User: What surface of small ribosomal subunit protein uS8 does this antibody Fv cover?

Target: MITDPIANVVCQINNAIRVKQKEATFYSSKVIKSILQIFEDEGYIEGFVHKTSETGISVATVFFKYKDGVSAIRGIKRVSKPGYRVYCKAKNLPIVMNGMGTAIISTNQNVMGEKESRKLNLGGEVLLHIW

Starting design: VH: EVQLVQSGPELKKPGASVKVSCKASGYDFTDSNMNWVRQAPGQGLEWMGWINPDTGETTYADDFKGRFVFSLDTSVSTAYLQISSLKAEDTAVYYCERFGDSDNWGQGTLVTVSS VL: DIQVTQSPSSLSASVGDRVTITCITSTDTIDGLNWYQQKPGKVPKLLISGADKLEPGVPSRFSGSGSGTDFTLTISSLQPEDVATYYCLQLFGGLTTFGQGTKVEIK

Predicted starting complex, target first:
């Protein structure tokens, strides 16, 4: 039973990079696909593939980026949780690692990084930090 | 609760300028970007760009770079669209639009440019 | 260059018919597509945000679906008050692009 699918993805990514796996496969969703696209656009992963089966189940495979044995993902942390949601206005969005990282924001337009969220003046739920 | 009230219709000659106002109420003016949208008679909607009332940053769609200028007066929660060197093809309804907690449109301002 | 192709450009249907409008984008915009309704002489009204989220007060006969570059607005049972022009709106990287519009009429 998965009560927080985003937390599950965060956990699986942390476990995979700790043991330096080349890729990881996990259940996905529309929101998780959006998050992975931002990770690719920001340079945290080499890429990903997202497939939906005939039964409607979505699965994603992420291809990790390493340089000299070190993951491009230094850390990843779940912020908003089903039992305790975290919301911010665009002007109050957190700056992750003095701007070296990224906060992922679920806005009423789409899921985006905090830089784009701030530019568009769209606040929302802070899903996770990555750095 | 959120309202965007635009200035009234304008009749202008080619070469003149016009300034359309959009007064906002019911929310913190600096919490949402103000968009501008054009609709020529019988035509579809064209997004023109936005202005961020917190930072002053603007973005214009390619077709609206040049003669179209967005500005603000935050003391009266008002956004402005200024169009210079008016052409007949600028004849259109101009909407302001705010997409924040809700999607809100002004009533539109008809600008007619004719000799 | 972001392009949004909306089809059909117009359609005519009977009351009670199922109506489908399609929007195809040139760039994958996973959650950045909205649907608007503009009735004759009225301002546009947001119906669907994020491809599939029905806005408050919008009748349940309206639904949205799709992902990637292929999106659909469906009216399950067309009503006389649904006569309008419908627009999709793509959001990408701070830029916004409307589809060309679909005019819906009753036979």
């Amino acid at each position: 039973m998965i009560t927080d699918p985003i937390a599950n993805v965060v956990c699986q990514i942390n476990n995979a990079i700790r043991v330096k796996q080349k890729e990881a496969t996990f259940y996905s969703s529309k929101v998780i696909k959006s998050i992975l696209q931002i990770f690719e656009d920001e340079g945290y992963i080499e890429g990903f593939v997202h497939k939906t089966s005939e039964t409607g189940i979505s699965v994603a495979t992420v291809f990790f980026k390493y340089k000299d044995g070190v993951s491009a993902i230094r850390g990843i942390k779940r912020v908003s949780k089903p039992g305790y949601r975290v919301y911010c206005k665009a002007k109050n969005l957190p700056i992750v690692m003095n701007g070296m990282g990224t906060a992922i924001i679920s806005t009423n337009q789409n899921v985006m990084g905090e830089k784009e969220s701030r530019k568009l003046n769209l606040g929302g739920e802070v899903l996770l930090h990555i750095w | 609760e959120v309202q965007l009230v635009q200035s009234g219709p304008e009749l202008k000659k080619p070469g003149a300028s016009v300034k359309v106002s959009c007064k906002a109420s019911g929310y913190d003016f600096t919490d949402s970007n103000m968009n501008w949208v054009r609709q020529a008679p019988g035509q579809g909607l064209e997004w023109m760009g936005w202005i961020n009332p917190d930072t002053g940053e603007t973005t214009y769609a390619d077709d609206f770079k040049g003669r179209f200028v967005f500005s603000l007066d935050t003391s009266v929660s008002t956004a402005y669209l200024q169009i210079s060197s008016l052409k007949a093809e600028d004849t259109a309804v101009y909407y302001c639009e705010r997409f924040g907690d809700s999607d809100n449109w002004g009533q539109g301002t008809l600008v007619t440019v004719s000799s | 260059d972001i392009q949004v192709t909306q089809s059909p450009s117009s359609l005519s249907a009977s009351v009670g018919d199922r109506v489908t409008i399609t929007c195809i984008t040139s760039t994958d915009t996973i959650d950045g597509l909205n649907w608007y309704q503009q009735k004759p002489g009225k301002v546009p009204k947001l119906l669907i945000s994020g491809a599939d989220k029905l806005e408050p007060g919008v009748p349940s006969r309206f639904s949205g679906s799709g992902s990637g570059t292929d999106f659909t607005l469906t009216i399950s049972s067309l009503q006389p008050e649904d006569v309008a022009t419908y627009y999709c709106l793509q959001l990408f990287g701070g830029l916004t692009t409307f589809g060309q519009g679909t005019k819906v009429e009753i036979k």

Expert: It covers a polar, lysine-rich patch: a helix from Lys30 to Gln37, loops carrying Lys89, Lys91 and Asn108 to Asn110, and a helix running from Glu116 toward Asn121. Binder residues are marked VH or VL and numbered sequentially along each chain; all others are the target's. Every structure and change in binding here is computed from modelled interfaces, not measured.

User: What happens with VH Thr30 to Arg plus VL Ala51 to Thr?

Expert: VH Thr30 hydrogen-bonds to Lys91 and, through its backbone, to Asn121; VL Ala51 grazes Lys30. This design is predicted to bind far worse, with no reliable pose. Arginine may be repelled by Lys91, though either mutation could be responsible.

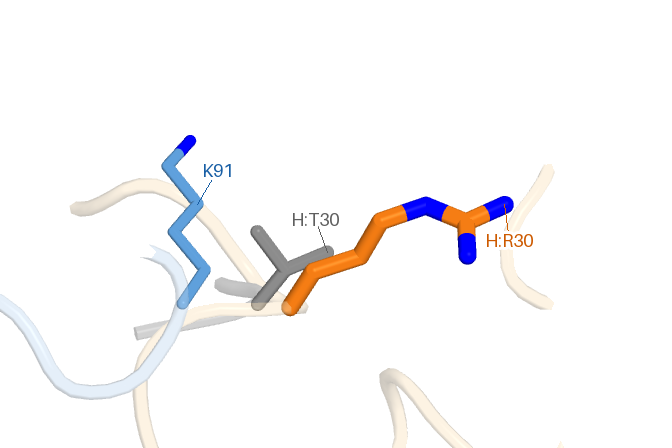
VH Thr30 to Arg beside Lys91, with the old side chain gray, the new one orange and the target blue. Here and below, any dashes link polar atoms that lie close in one sampled model; the text counts only contacts that most of the models share.

User: And VH Pro53 to Leu?

Expert: The proline only brushes Asn121. Replacing it is expected to reduce affinity sharply, and the complex cannot be modelled with confidence. Its rigid ring may shape the loop facing Asn121.

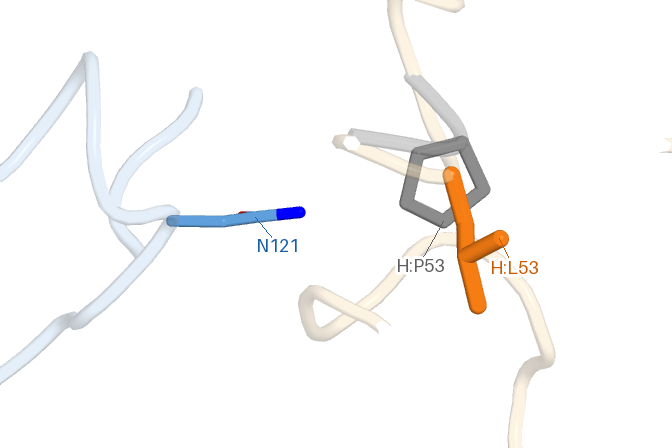
VH Pro53 to Leu near Asn121, overlaid on the earlier pose.

User: What about VH Asp31 to Arg?

Expert: The aspartate lies against Lys89 and forms salt bridges with it and Lys91. The mutation is predicted to be very harmful. No dependable pose emerges, probably because a positive charge now faces two lysines.

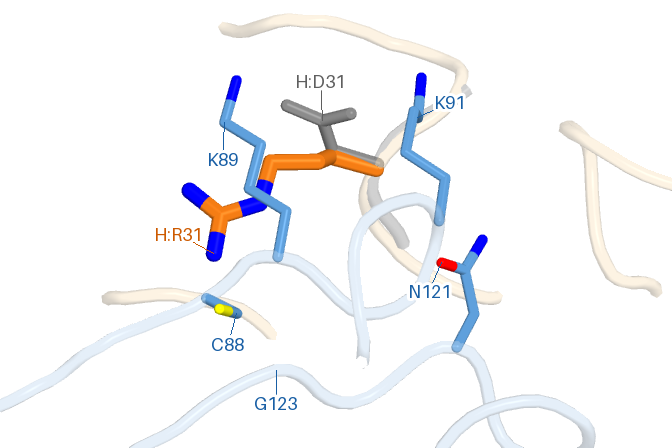
VH Asp31 to Arg near Lys89, Lys91 and Asn121, overlaid on the earlier pose.

User: How do VL Thr29 to Leu and VL Leu91 to Pro fare together?

Expert: VL Thr29 has no lasting target contact, while VL Leu91 rests on Gln109. The pair is expected to help and becomes the running best. VL Pro91 still meets Gln109, VL Leu29 makes no steady contact, and VL Asp52 loses its salt bridge to Lys30, so the contacts leave the gain unexplained.

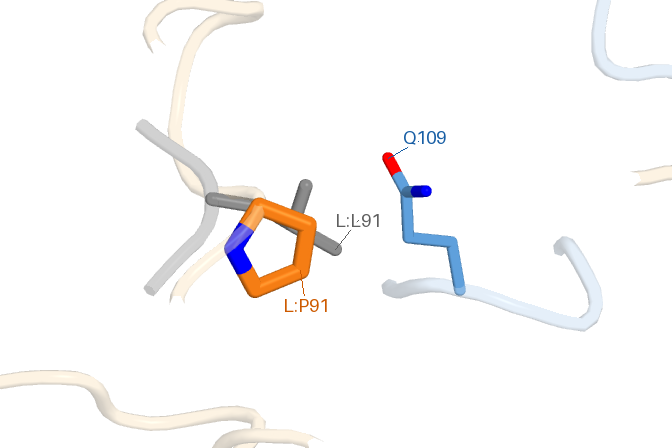
VL Leu91 to Pro beside Gln109.

User: Suppose we add VH Phe99 to Ser and VL Gly50 to Phe?

Expert: In the starting design, VH Phe99 lies against Asn108 and Gln109, and the VL Gly50 backbone hydrogen-bonds to Lys30. Against the running best, this design is predicted to bind much worse. Its pose is uncertain; lost aromatic packing or crowding where glycine sat could explain the drop.

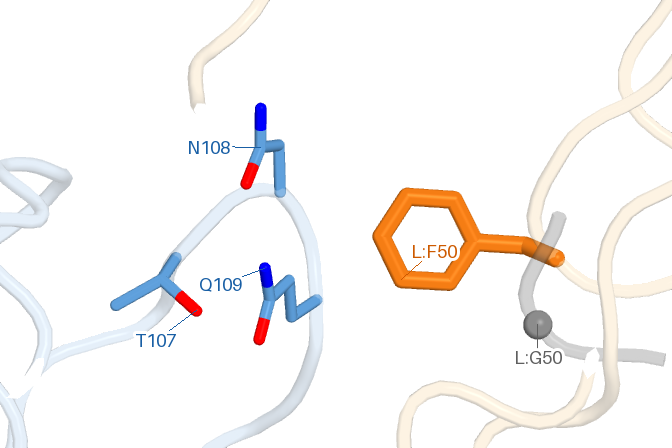
VL Gly50 to Phe near Thr107, Asn108 and Gln109.

User: What of VL Ser49 to Arg, with VL Pro91 to Leu?

Expert: VL Ser49, a framework residue, has no stable contact, and VL Pro91 rests on Gln109. These mutations are expected to enhance affinity, and both carry forward. VL Arg49 hydrogen-bonds to Asn108 and packs against it, while VL Leu91 keeps the Gln109 contact. VH Phe99 gains Leu122, although VH Asn33 and VH Trp50 release Leu120. Arginine's reach plausibly contributes, but this pair cannot isolate it.

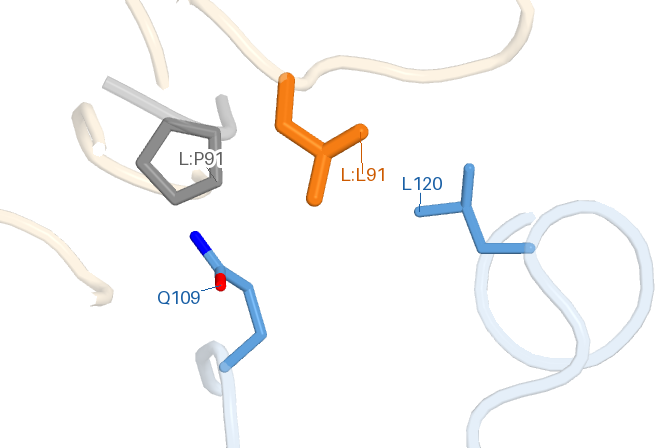
VL Pro91 to Leu near Gln109 and Leu120.

User: What does VL Phe92 to His do?

Expert: The phenylalanine just skims Glu116. The swap is predicted to be harmless but no improvement, so it is not kept. Histidine makes no steady contact, suggesting a peripheral position.

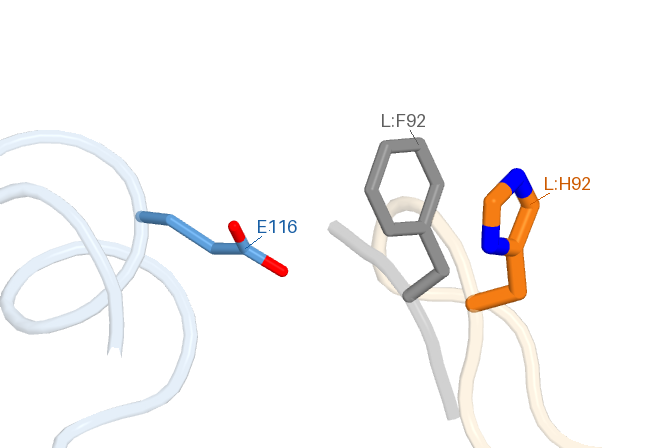
VL Phe92 to His near Glu116.

User: And VL Gly32 to Pro?

Expert: The glycine lightly touches Asn110. Proline is expected to hurt. It grazes Gln109 instead, and VL Asp31 and VL Lys53 lose hydrogen bonds to that residue, perhaps because proline restricts the loop's backbone.

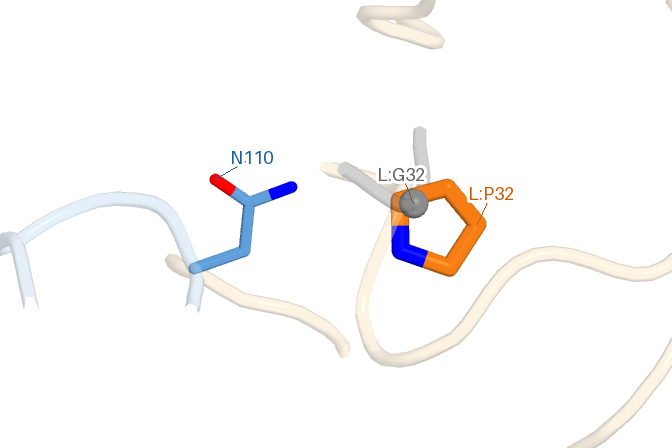
VL Gly32 to Pro near Asn110.

User: How about VH Asp31 to Glu with VH Asn33 to Thr?

Expert: VH Asp31 pairs with Lys89 and Lys91; VH Asn33 hydrogen-bonds to Asn121 and the Lys119 backbone. Together the mutations are expected to reduce affinity greatly, leaving no trustworthy pose. Charge and polarity survive, so side-chain length or shape may matter at one or both positions.

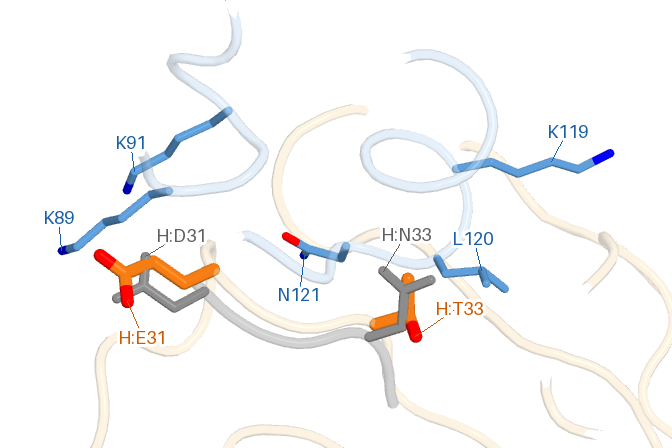
VH Asp31 to Glu and VH Asn33 to Thr near Lys89, Lys91, Lys119 and Asn121, overlaid on the earlier pose.

User: What about VH Asp31 to Gly with VL Arg49 to Ser?

Expert: The aspartate bridges the two lysines, and the arginine holds Asn108. This design is predicted to bind far worse and has no convincing pose. Neither small replacement is likely to reach those partners, but their effects cannot be separated.

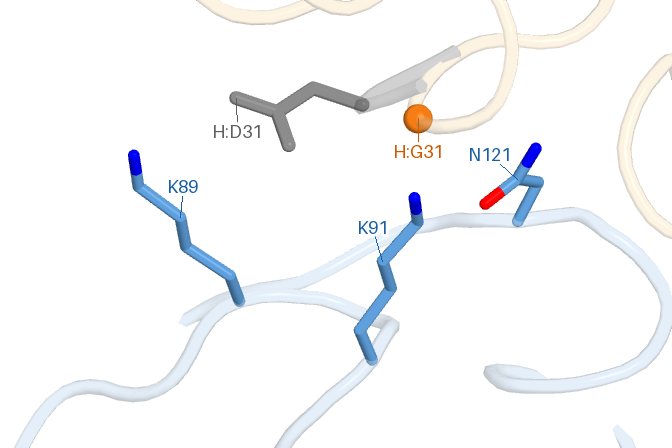
VH Asp31 to Gly near Lys89, Lys91 and Asn121.

User: What happens with VL Leu29 to Thr?

Expert: The leucine has no consistent target contact. Restoring threonine is predicted to be helpful, giving a new running best. It only brushes Asn110, but VL Asp28 now packs against Gln37, and VL Ile30 against Ser34 and Gln37. VL Asp31 also leaves the like-charged Glu116, while contacts with Gln109 thin out. The benefit probably comes from how the loop sits.

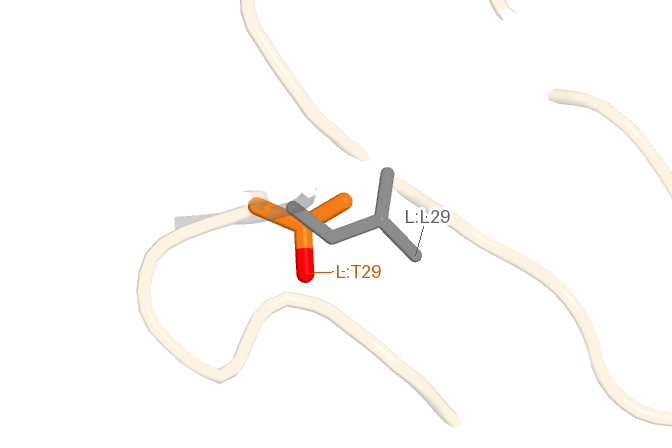
VL Leu29 to Thr, with no target residue close enough to draw.

User: And VH Phe99 to Tyr plus VL Arg49 to Leu?

Expert: VH Phe99 sits against Gln109 and Leu122, and VL Arg49 bonds to Asn108. The combination is expected to hurt badly, and no pose is well supported. Leucine's side chain cannot hydrogen-bond, and tyrosine's hydroxyl may not fit; either could account for it.

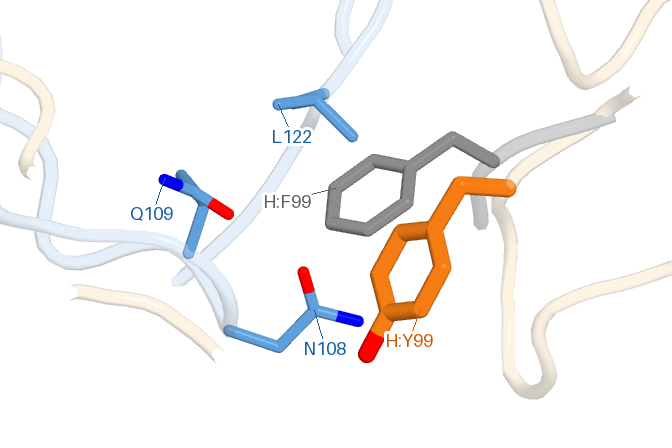
VH Phe99 to Tyr near Asn108, Gln109 and Leu122, overlaid on the earlier pose.

User: How does VL Asp31 to Asn fare?

Expert: By now this aspartate only grazes Ser34, Gln109 and Asn110. The design is predicted to bind about as well, and the running best stands. Asparagine keeps those light contacts and brushes Lys30, so the charge seems dispensable.

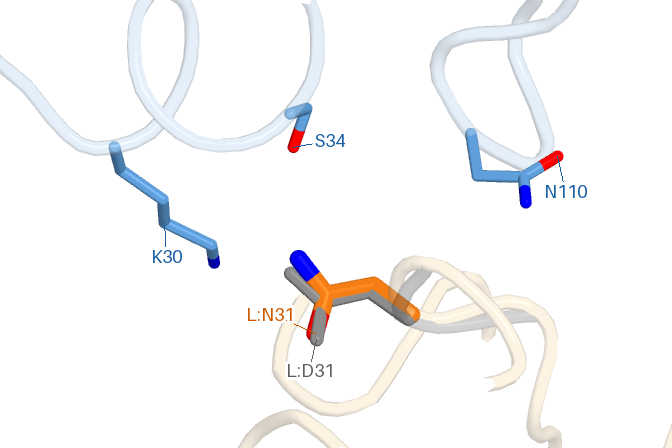
VL Asp31 to Asn near Lys30, Ser34 and Asn110.

User: What about VL Leu91 to Phe?

Expert: The leucine now makes only glancing contact with Gln109 and Glu116. Phenylalanine is predicted to be strongly harmful. It packs against Gln109 and Asn110, and VH regains contact with Leu120, but VH Phe99 loses Leu122, VL Asp28 loses Gln37, and VL Ile30 loses its backbone bond to Asn110. The bulky ring may shift the whole interface.

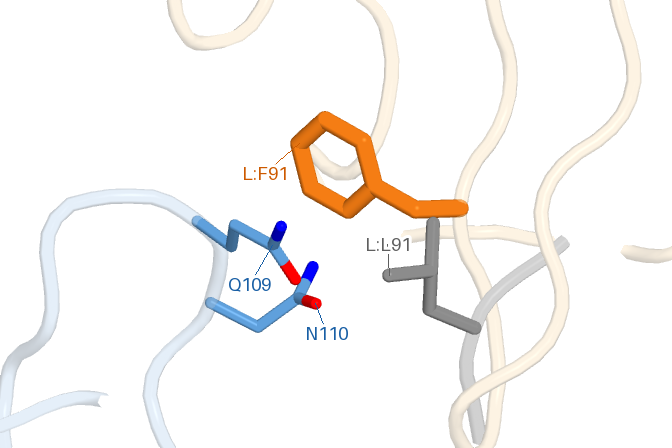
VL Leu91 to Phe beside Gln109 and Asn110.

User: And VH Phe99 to Val with VL Asp31 to Tyr?

Expert: VH Phe99 packs against Gln109 and Leu122; VL Asp31 skims Ser34, Gln109 and Asn110. This design is predicted to bind much worse. VL Tyr31 gains backbone hydrogen bonds with Gln109 and Asn110 and lies against Met112 and Glu116, but VH Val99 hardly reaches Leu122. Packing on Gln37 and the VL Gly93 bond to Glu116 also vanish. Valine may be too small, tyrosine too large, or both.

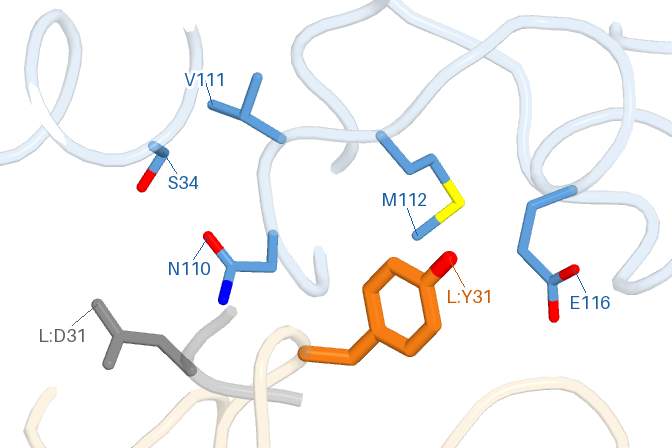
VL Asp31 to Tyr near Asn110, Met112 and Glu116.

User: What does VH Asn33 to His do?

Expert: The asparagine hydrogen-bonds to Asn121 and the Lys119 backbone. Histidine is expected to reduce affinity severely, with no credible pose. Its ring probably cannot reproduce the amide's bonding geometry.

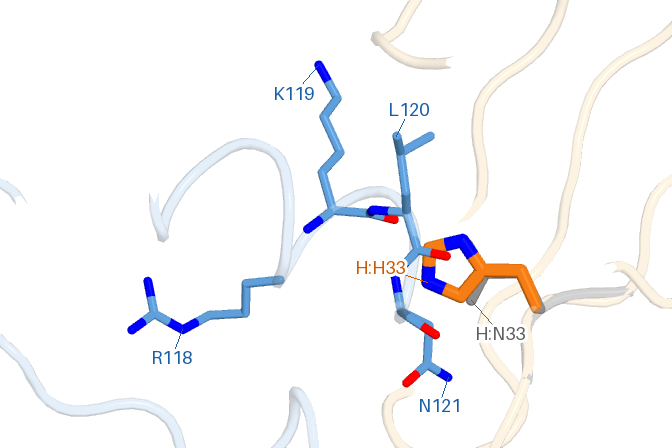
VH Asn33 to His near Lys119, Leu120 and Asn121, overlaid on the earlier pose.

User: Which design is best overall?

Expert: The one reached by restoring VL Thr29: VH: EVQLVQSGPELKKPGASVKVSCKASGYDFTDSNMNWVRQAPGQGLEWMGWINPDTGETTYADDFKGRFVFSLDTSVSTAYLQISSLKAEDTAVYYCERFGDSDNWGQGTLVTVSS VL: DIQVTQSPSSLSASVGDRVTITCITSTDTIDGLNWYQQKPGKVPKLLIRGADKLEPGVPSRFSGSGSGTDFTLTISSLQPEDVATYYCLQLFGGLTTFGQGTKVEIK

It has a confidently modelled interface and is predicted to bind far better than the start. Since VL positions 29 and 91 are back to their original residues, that gain belongs to the only remaining mutation, VL Ser49 to Arg.

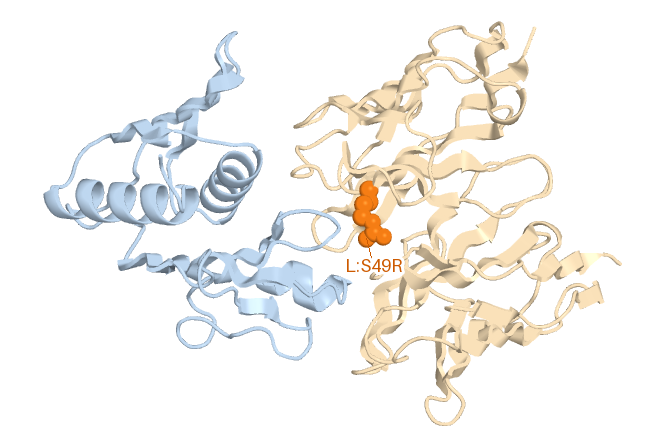
The final complex, with the target pale blue, the binder pale orange and the changed side chain as orange spheres.

User: So what does this target want from a binder?

Expert: The predictions favor a long hydrogen-bond donor, VL Arg49, reaching Asn108; a short acid, VH Asp31, at Lys89 and Lys91; and a compact amide, VH Asn33, at Lys119 and Asn121. They also favor keeping VH Pro53, VL Gly32 and VL Thr29, probably for loop shape, and VL Ile30 packs on the helix around Gln37. VH Phe99 against Gln109 and Leu122, VH Thr30 and VL Gly50 look worth keeping, though they are only changed in pairs. VL positions 31 and 92 tolerate similarly sized replacements. The predictions argue against positive charge facing Lys89 and Lys91, and against aromatic bulk at VL position 91, even when it adds local contacts.